Side-chain swaps in a nanobody against a fungal glutathione S-transferase

The surface covered by this nanobody was a largely hydrophobic patch of helices and loops on a glutathione S-transferase from Magnaporthaceae. All structures and effects on binding described here were computed rather than measured.

Target sequence: MAPFATIYAYPDNPRVKRAQVIAALNGLELHVPGPDEWQFGVANQAPEWKAKFPLGKVPAMETADGLRVTEGGAICAHIAGSGPLADQLLGKTVAERSLVWRWSLFADSELVGSVIPVLIGYVFKLAPANPAAHDAAAAGLQRALVALDAEFKDGKAFLVGDKLSMADVMVGGALFFAAGFMLDEEMAKAAPNVVKYMAGLSTIPEIKNVFGEWKPTAVRIPKE

Starting nanobody: QVQLVESGGGLVQAGGSLRLSCTASGRTGGILATAWFRQAPGKEREFLATVILIDGKIYYMDSVKGRFTISRDKGKNTVYLQMDSLKPEDTAVYYCTAAQGFGNPKNYWGQGTQVTVSS

Predicted starting complex, target first:
């Protein structure tokens, strides 16, 4: 009846999609209020909301039993640890847990972080194009993809062990995000093992239902 | 739908200051960024400043950096543009704009407020 947790966010927040996949894997129901129910930009600045979440930032989670968690990775980790697949998703051994954390941080710092600088001018269209930022984003993303591609040179299906973990959801979510903007077909040719990896991930129902088909963009965000 | 209303424009002498306001009303949930643009007669609309509501980051056009300041009333749907050291070439219609939604945002524009800077 009541959901496992409520996650406050803005519409189409890519960090929330990863949480939704992990919740689905564990059979946990999330409530994500739409803009008519909870107004990002206003509600998250109200004193009573900031008493619960002092930075006023999203995503922010409140569980049915009153636990409050901020930071997208921590939200995902809590959801991963709250259901029957906890050991699989978070890693069972110290080594596996370390690698799940490694790849989760890599996803946000090296993949998402490479694309963020170009969003203002191209996605929101609220700033002029910045060719230097565009070039830096493309180079950073390509460097991260080549490093990630080397990880899959032996043909493994998942980043940690032989089963899907939170590492795959975090990295996969970042690759879905980047493929909307900077990760084009040309860049993907330099990372054929990553392409194969994502094809495999895209067959997993919980990932497919949230993210759809993974497809590198046909046209990279133009420099001008 | 979202409606944006600019105010605070007018006539000012060169070297003077004005503060523009932009208030959003209607279905404002999910606005992720707001910006100021201007359009002088016979010219294309040009970017001035933006504030990203997601993380509070602010960006300025180089030619107005140091003279113009964008800010937001955290408790309200209002964004400001403080314009100092105004020059005759700042004469234009000033527009507020907002992006609602991520991925494929919908952009809204106000009707504009005239700023005229005399010599």
């Amino acid at each position: 009846m009541a959901p496992f947790a409520t996650i406050y966010a803005y519409p189409d927040n890519p960090r929330v999609k990863r949480a939704q996949v992990i919740a689905a894997l564990n059979g946990l129901e999330l409530h994500v209020p739409g803009p008519d129910e909870w107004q990002f930009g206003v509600a998250n600045q109200a004193p009573e909301w900031k008493a619960k979440f002092p930075l006023g930032k999203v995503p922010a989670m409140e569980t049915a039993d009153g636990l409050r968690v901020t930071e997208g990775g921590a939200i995902c980790a809590h959801i991963a640890g709250s259901g029957p697949l906890a050991d699989q998703l978070l890693g069972k051994t110290v080594a596996e847990r370390s690698l799940v954390w490694r790849w989760s941080l890599f996803a946000d710092s090296e993949l998402v972080g490479s694309v963020i600088p170009v969003l203002i001018g191209y996605v929101f269209k609220l700033a002029p194009a910045n060719p230097a930022a565009h070039d830096a984003a493309a180079a950073g993303l390509q460097r991260a993809l080549v490093a990630l591609d080397a990880e899959f040179k032996d043909g493994k299906a998942f980043l940690v062990g032989d089963k899907l973990s939170m590492a795959d959801v975090m990295v996969g979510g970042a690759l879905f995000f980047a493929a909307g903007f900077m990760l084009d077909e040309e860049m993907a040719k330099a990372a054929p093992n990553v392409v194969k990896y994502m094809a495999g991930l895209s067959t997993i129902p919980e990932i497919k239902n949230v993210f759809g088909e993974w497809k590198p963009t046909a046209v990279r965000i133009p420099k001008e | 739908q979202v409606q944006l209303v600019e105010s605070g424009g007018g006539l000012v002498q060169a070297g003077g200051s004005l503060r523009l306001s932009c208030t959003a009303s209607g279905r404002t949930g999910g606005i992720l960024a707001t910006a100021w643009f201007r359009q002088a007669p016979g010219k294309e609309r040009e970017f001035l400043a933006t504030v990203i509501l997601i993380d509070g980051k602010i960006y300025y056009m180089d030619s107005v950096k140091g003279r113009f300041t964008i800010s937001r009333d955290k408790g309200k749907n209002t964004v400001y543009l403080q314009m100092d050291s105004l020059k005759p070439e700042d004469t234009a219609v000033y527009y507020c704009t907002a992006a609602q939604g991520f991925g494929n945002p919908k952009n809204y524009w106000g009707q504009g407020t005239q700023v005229t800077v005399s010599s």

Residues are numbered sequentially along each chain, not by an antibody scheme. On the target, the loop residues Tyr10 and Phe40 lay beside a helix bearing Leu119, Ile120, Val123 and Phe124, which ran on into a loop containing Leu126, Ala127 and Pro128. Pro14 and Phe177 extended the patch, and Asp36 added a negative charge. The nanobody met this surface with all three CDR loops and part of its framework. Every swap below was made in the nanobody, and each variant was compared with the template, meaning the best design up to that point.

1. The R27K/G30R/I54P variant was predicted to lose a great deal of strength against the template. In CDR1, Arg27 had formed a salt bridge with the target's Asp36, while Gly30 only grazed Pro11 and Phe40. In CDR2, Ile54 had rested against the target's Tyr10, Phe40 and Phe124. The variant could not be placed reliably, so its contacts were unknown. Lysine keeps the charge, but arginine in place of glycine adds bulk and proline constrains the backbone, and the loss could not be assigned to one swap.

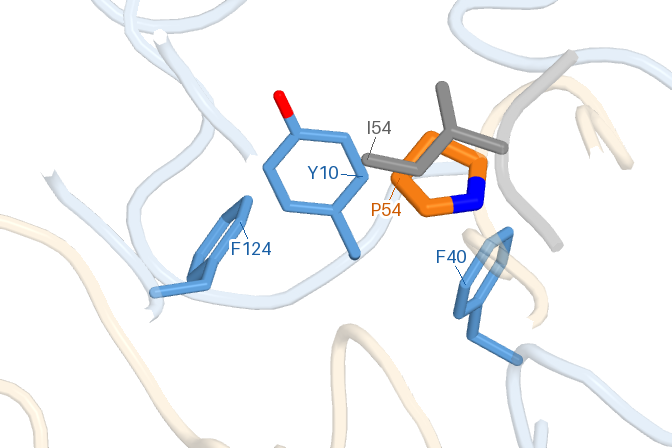
The I54P site with the target's Tyr10, Phe40 and Phe124, showing the old side chain in gray, the new one in orange and target residues in blue. These views use one predicted model apiece and draw its polar contacts as dashes; the discussion ignores those that don't recur across predictions.

2. As far as predicted binding went, L32W/Y59S was highly detrimental. Leu32 in CDR1 had nestled among the target's Tyr10, Phe40 and Phe124, and Tyr59 in CDR2 had covered its Ile120. No dependable binding geometry emerged. Tryptophan may have crowded the aromatic cluster, or the small, polar serine may have left Ile120 exposed.

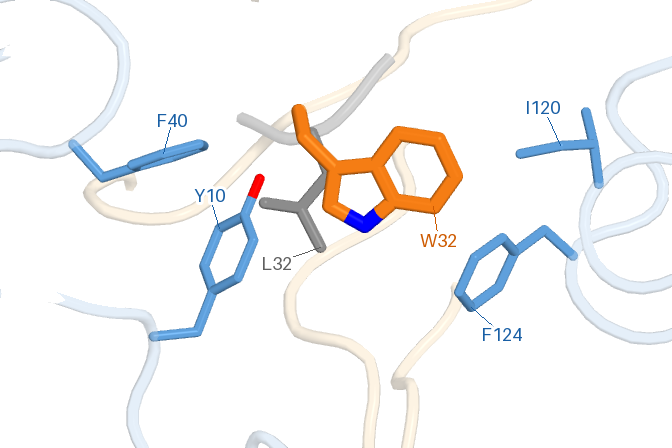
L32W beside the target's Tyr10, Phe40, Ile120 and Phe124.

3. The I52L variant's modelled affinity was lower than the template's. Ile52 in CDR2 had touched both Ile120 and Phe124 of the target, whereas leucine reached only Phe124. The nanobody's Thr50 picked up a contact with Ile120, but its Ile54 lost hold of Phe40. Since leucine and isoleucine are the same size, the position of the branch probably mattered, both for reaching the helix and for seating the rest of the loop.

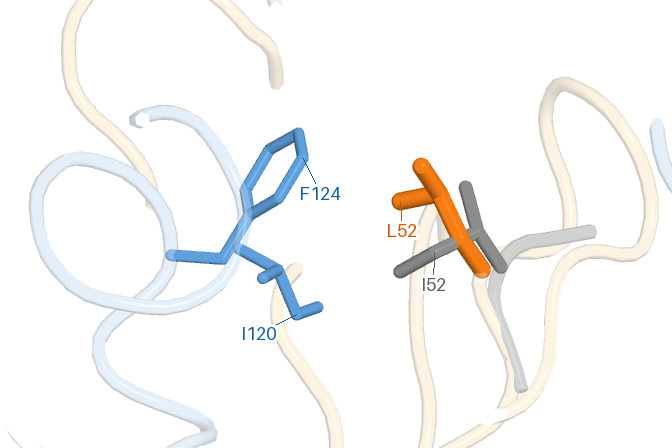
I52L with Ile120 and Phe124 of the target.

4. I54V weakened predicted binding. Valine keeps the branching of Ile54 but is one carbon shorter. The variant's placement was uncertain, so it could only be inferred that the full length of isoleucine helped fill the space between the target's Tyr10, Phe40 and Phe124.

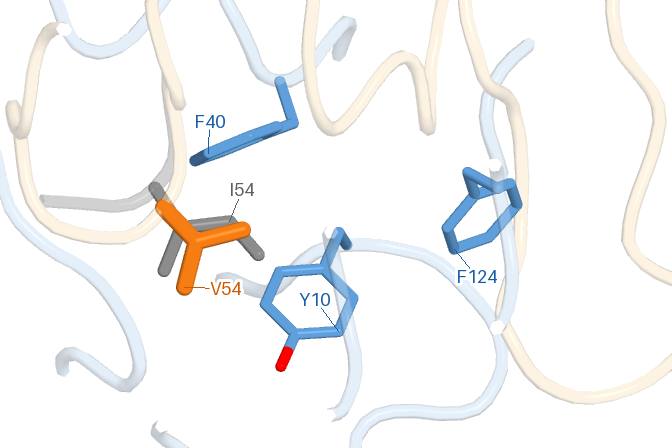
I54V among the target's Tyr10, Phe40 and Phe124.

5. The interaction computed for Y59A/A99L was far weaker than the template's. Tyr59 had lain over the target's Ile120, and Ala99 in CDR3 had fitted against its Phe124 and Leu126. No trustworthy complex was obtained. One swap removed a broad nonpolar surface and the other put bulk where a methyl group already reached the target, so a gap, a clash or both could have been responsible.

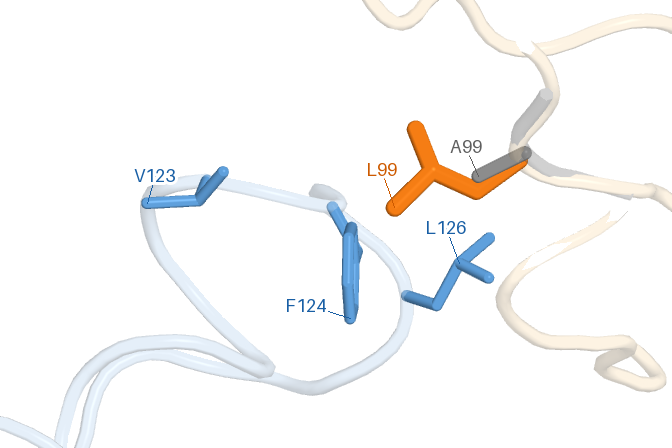
A99L, with the variant laid onto the earlier design's pose, near the target's Val123, Phe124 and Leu126.

6. L32W on its own was strongly detrimental to predicted binding, and it left the nanobody without a well-defined position on the target. The space that Leu32 occupied between the target's Tyr10, Phe40 and Phe124 was probably too tight for an indole ring. This swap was enough to account for the large loss in variant 2, which therefore said little about Y59S.

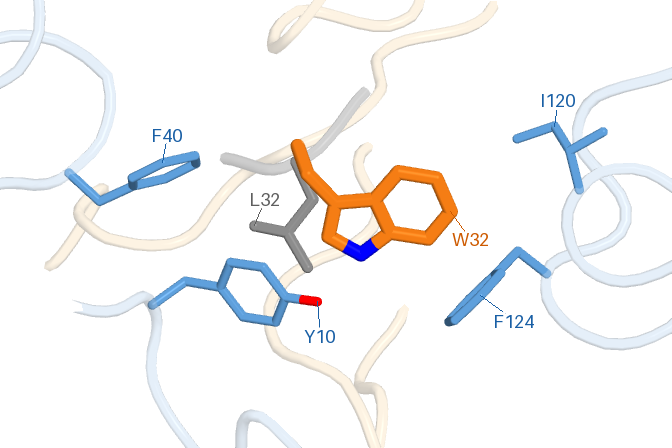
L32W and the target residues Tyr10, Phe40, Ile120 and Phe124.

7. The expected affinity of L32M/N107W fell below that of the template. Methionine offered a flexible, unbranched chain to the aromatic cluster in place of Leu32. In CDR3, tryptophan replaced the Asn107 amide that had been hydrogen-bonded to the backbone of the target's Phe124. Losing that bond was a plausible cost, but the complex was too uncertain to show it, and the swaps were not separated.

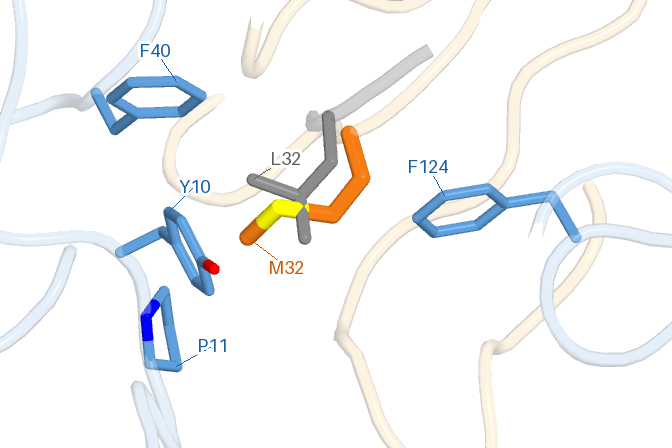
L32M with the target's Tyr10, Pro11, Phe40 and Phe124.

8. G30P/L32M sharply weakened modelled binding, and no reliable arrangement was found. Gly30 had only brushed the target's Pro11 and Phe40, but glycine permits backbone shapes that proline forbids, so CDR1 may have been bent away from the aromatic cluster. Methionine at position 32 had now appeared in two weaker variants, though never alone.

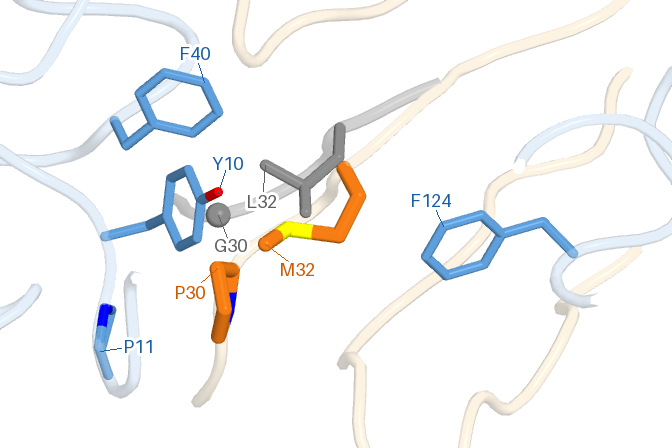
L32M and G30P near Tyr10, Pro11, Phe40 and Phe124 of the target.

9. The G29W/L32V/I54V variant lost much of the template's predicted strength. Gly29 in CDR1 had skimmed the target's Pro35, Gln39 and Phe40, while Leu32 and Ile54 had shared Tyr10, Phe40 and Phe124. The new contacts could not be established. I54V had already been unfavorable alone, and shortening its neighbor or replacing a loop glycine with tryptophan may have added to the damage.

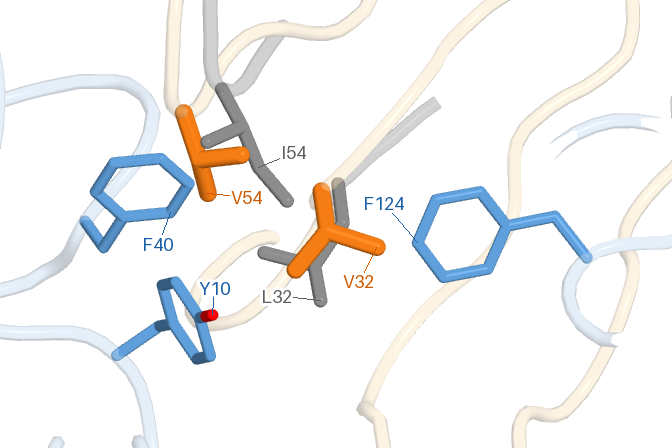
I54V and L32V facing the target's Tyr10, Phe40 and Phe124.

10. For computed binding, I31V/F102W was very detrimental. Ile31 in CDR1 had made only glancing contact with the target's Phe40. Phe102 in CDR3, by contrast, had sat in a pocket lined by Tyr10, Pro14, Leu119, Phe124 and Phe177. Overfilling that pocket with tryptophan seemed the likelier explanation, although the variant had no credible placement and a structural role for Ile31 could not be excluded.

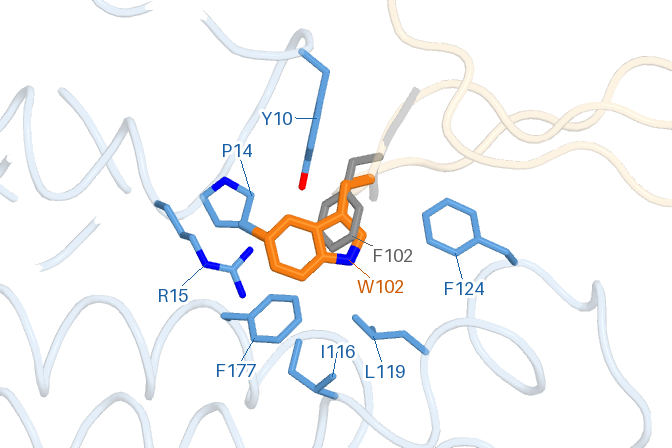
F102W amid the target's Tyr10, Pro14, Arg15, Ile116, Leu119, Phe124 and Phe177.

11. The A33L variant's predicted affinity was much lower than the template's. The methyl group of Ala33 in CDR1 had lain directly against the target's Phe124. With leucine there, the nanobody found no convincing fit, which suggested that three more carbons could not be accommodated so close to the helix.

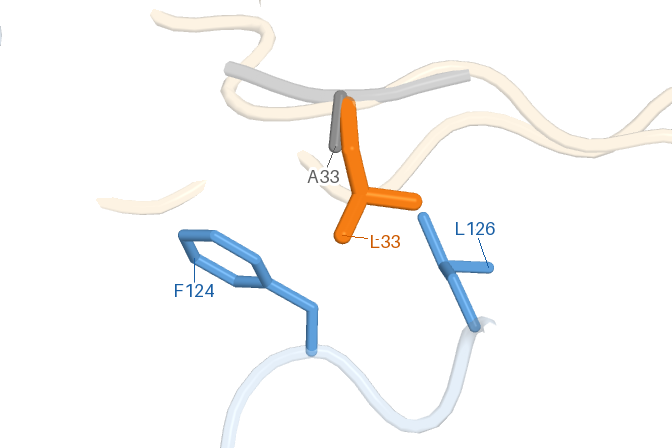
A33L, with the variant laid onto the earlier design's pose, beside the target's Phe124 and Leu126.

12. F102M strengthened predicted binding, and this variant became the template. Methionine kept the contacts with the target's Tyr10, Leu119, Phe124 and Phe177 but gave up Pro14. Elsewhere, the nanobody's Thr50 came to rest on Ile120. A flexible hydrophobic chain may have let the nanobody settle a little differently, though the contacts alone did not clearly explain the gain.

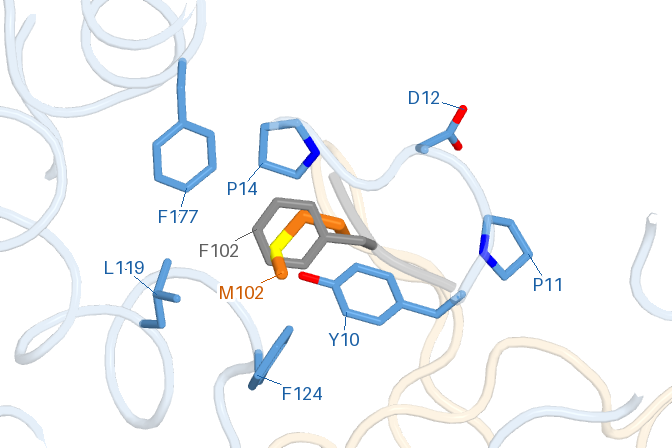
F102M surrounded by the target's Tyr10, Pro11, Asp12, Pro14, Leu119, Phe124 and Phe177.

13. The modelled interaction of G29R/T97A/P105Q lost considerable strength against the new template. Gly29 had been at the fringe, near the target's Pro35 and Gln39. In CDR3, Thr97 had touched the target's Leu126, and Pro105 had lain across Val123 and Phe124. Where the variant sat remained unresolved. Glutamine would have brought a polar group to a hydrophobic surface and relaxed the loop, but all three swaps remained possible causes.

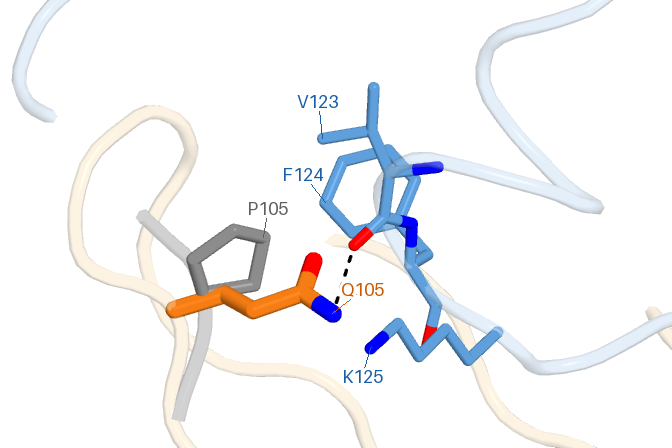
P105Q next to the target's Val123, Phe124 and Lys125.

14. In terms of predicted binding, L32I/A33G was beneficial, and both swaps were carried forward. Of the three target rings that Leu32 had touched, Ile32 kept only Phe124. Gly33 gave up alanine's contact with Phe124 and just grazed Leu126, while the nanobody's Phe37 and Thr97 lost their contacts with Leu126. The shrinking set of contacts did not explain the improvement. Relief of crowding near Phe124 would fit the result with A33L, but neither swap was tested alone.

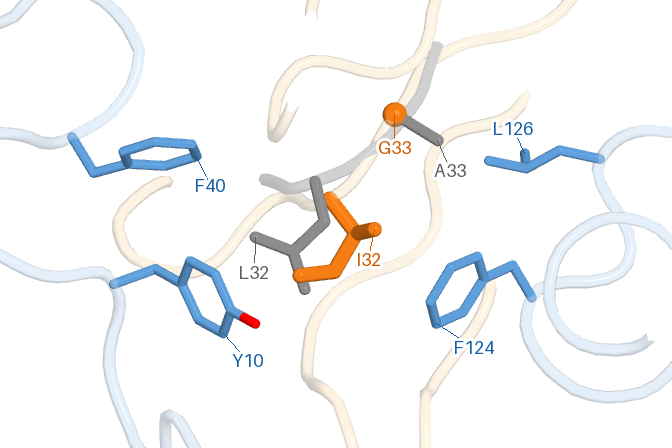
L32I and A33G with the target's Tyr10, Phe40, Phe124 and Leu126.

15. The computed affinity of G29P/P105F was lower than the template's. Pro29 stayed as marginal to the target's Pro35 as glycine had been, and Phe105 met Val123 and Phe124 just as proline had. The losses lay elsewhere: the nanobody's Thr28 no longer hydrogen-bonded to Gln39, Thr50 left Ile120, and the framework residue Lys74 left Gln45. A stiffer CDR1 or a bulkier CDR3 may have shifted the nanobody, showing how a swap can keep its own contacts while others suffer.

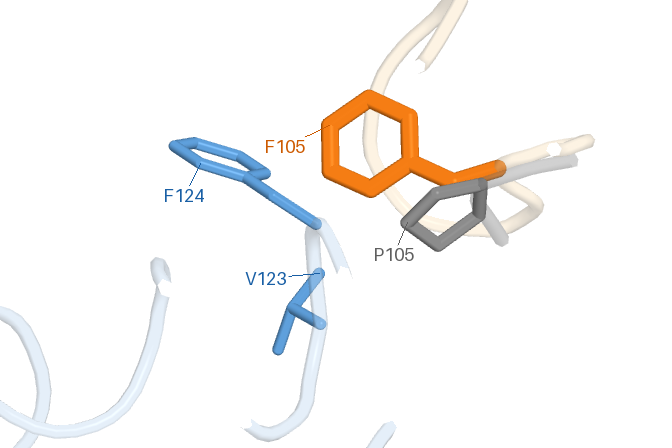
P105F against Val123 and Phe124 of the target.

16. Y59M/M102F/G103T strengthened expected binding and became the template. Met59 retained tyrosine's contact with the target's Ile120 and also reached Ala127. Met102 had by then been touching only Tyr10, Phe124 and Phe177, and the restored phenylalanine added Pro14 and Leu119. In CDR3, Thr103 lightly brushed the target's Asp12, where glycine had made no lasting contact. Fuller hydrophobic coverage plausibly helped, but this did not overturn variant 12, because the reversal at position 102 came with two other swaps and in a changed template.

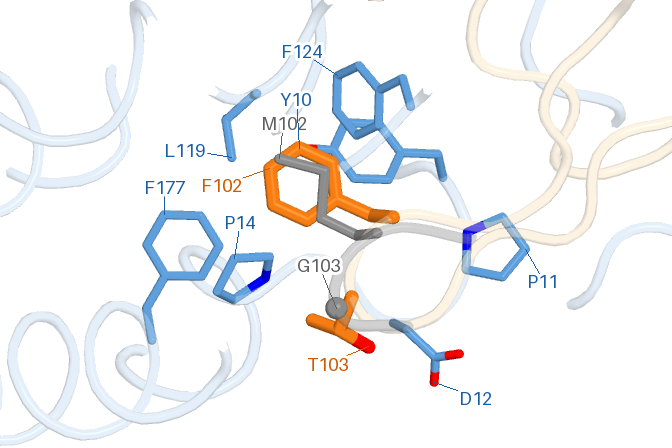
M102F and G103T with the target's Tyr10, Pro11, Asp12, Pro14, Leu119, Phe124 and Phe177.

17. The T34M/L53F variant gained predicted strength over the template, and both swaps were kept. Met34 in CDR1, like threonine before it, scarcely reached the target's Leu126. Phe53 in CDR2 lay against the target's Phe40, as leucine had. The partners were thus unchanged and did not reveal the cause. Contact between two aromatic rings may have been more favorable, or methionine may have improved the nanobody's internal packing.

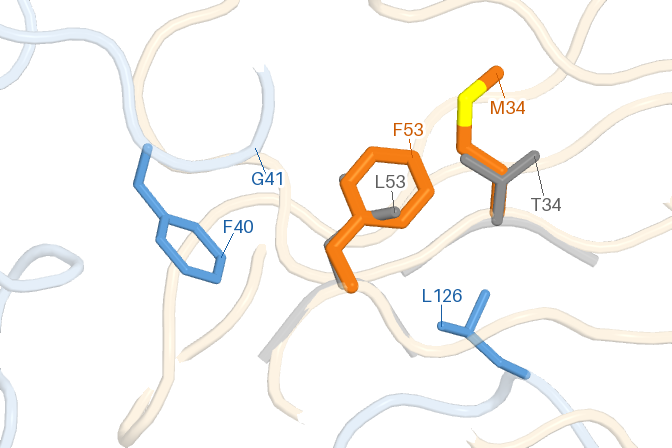
L53F and T34M with the target's Phe40, Gly41 and Leu126.

Variant 17 was the best design overall. It carried L32I/A33G/T34M/L53F/Y59M/G103T relative to the start, with position 102 back at phenylalanine. Its predicted binding was far better than that of the starting nanobody, and its interface was modelled with confidence.

Final nanobody: QVQLVESGGGLVQAGGSLRLSCTASGRTGGIIGMAWFRQAPGKEREFLATVIFIDGKIMYMDSVKGRFTISRDKGKNTVYLQMDSLKPEDTAVYYCTAAQGFTNPKNYWGQGTQVTVSS

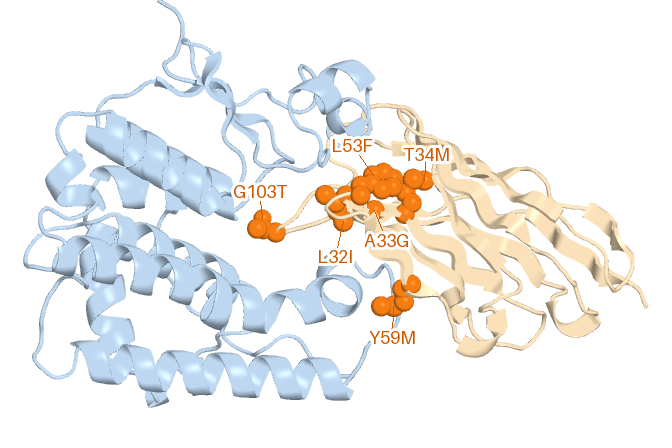
The whole final complex, with the target in pale blue, the nanobody in pale orange and the side chains that differ from the start as orange spheres.

The predictions favored closely fitted hydrophobic side chains around the target's Tyr10, Phe40 and Phe124. In the final design, the nanobody's Ile32 met Tyr10 and Phe124, Ile54 met Tyr10 and Phe40, and Phe53 also lay on Phe40. The pocket formed by the target's Tyr10, Pro14, Leu119, Phe124 and Phe177 suited phenylalanine or methionine at position 102, with Thr103 adding a contact to Phe177. The target's Ile120 was covered by Thr50, Ile52 and Met59. Small residues suited the closest approaches, with glycine at 33, Ala35 and Ala99 against Leu126, and Pro105 over Val123 and Phe124. The framework's Phe47 covered the target's Ala127 and Pro128.

Polar contacts ringed this core, although none was tested by a single swap. The nanobody's Arg27 paired with Asp36 and its Thr28 with Gln39, while Thr50, Arg72 and Asn107 bonded to the target backbone at Leu126, Gly41 and Phe124, respectively. One possible liability remained in the nanobody's Lys74, which lay near the like-charged Lys50 of the target.

The clearest things to avoid, according to the predictions, were tryptophan at 32, leucine at 33 or 52, and valine at 54. Evidence from combined swaps also argued, less firmly, against tryptophan at 102 or 107, leucine at 99, very small residues at 59, and replacing Gly29, Gly30 or Pro105. On this surface, matching the size and shape of a side chain to its space was favored over simply adding hydrophobic bulk.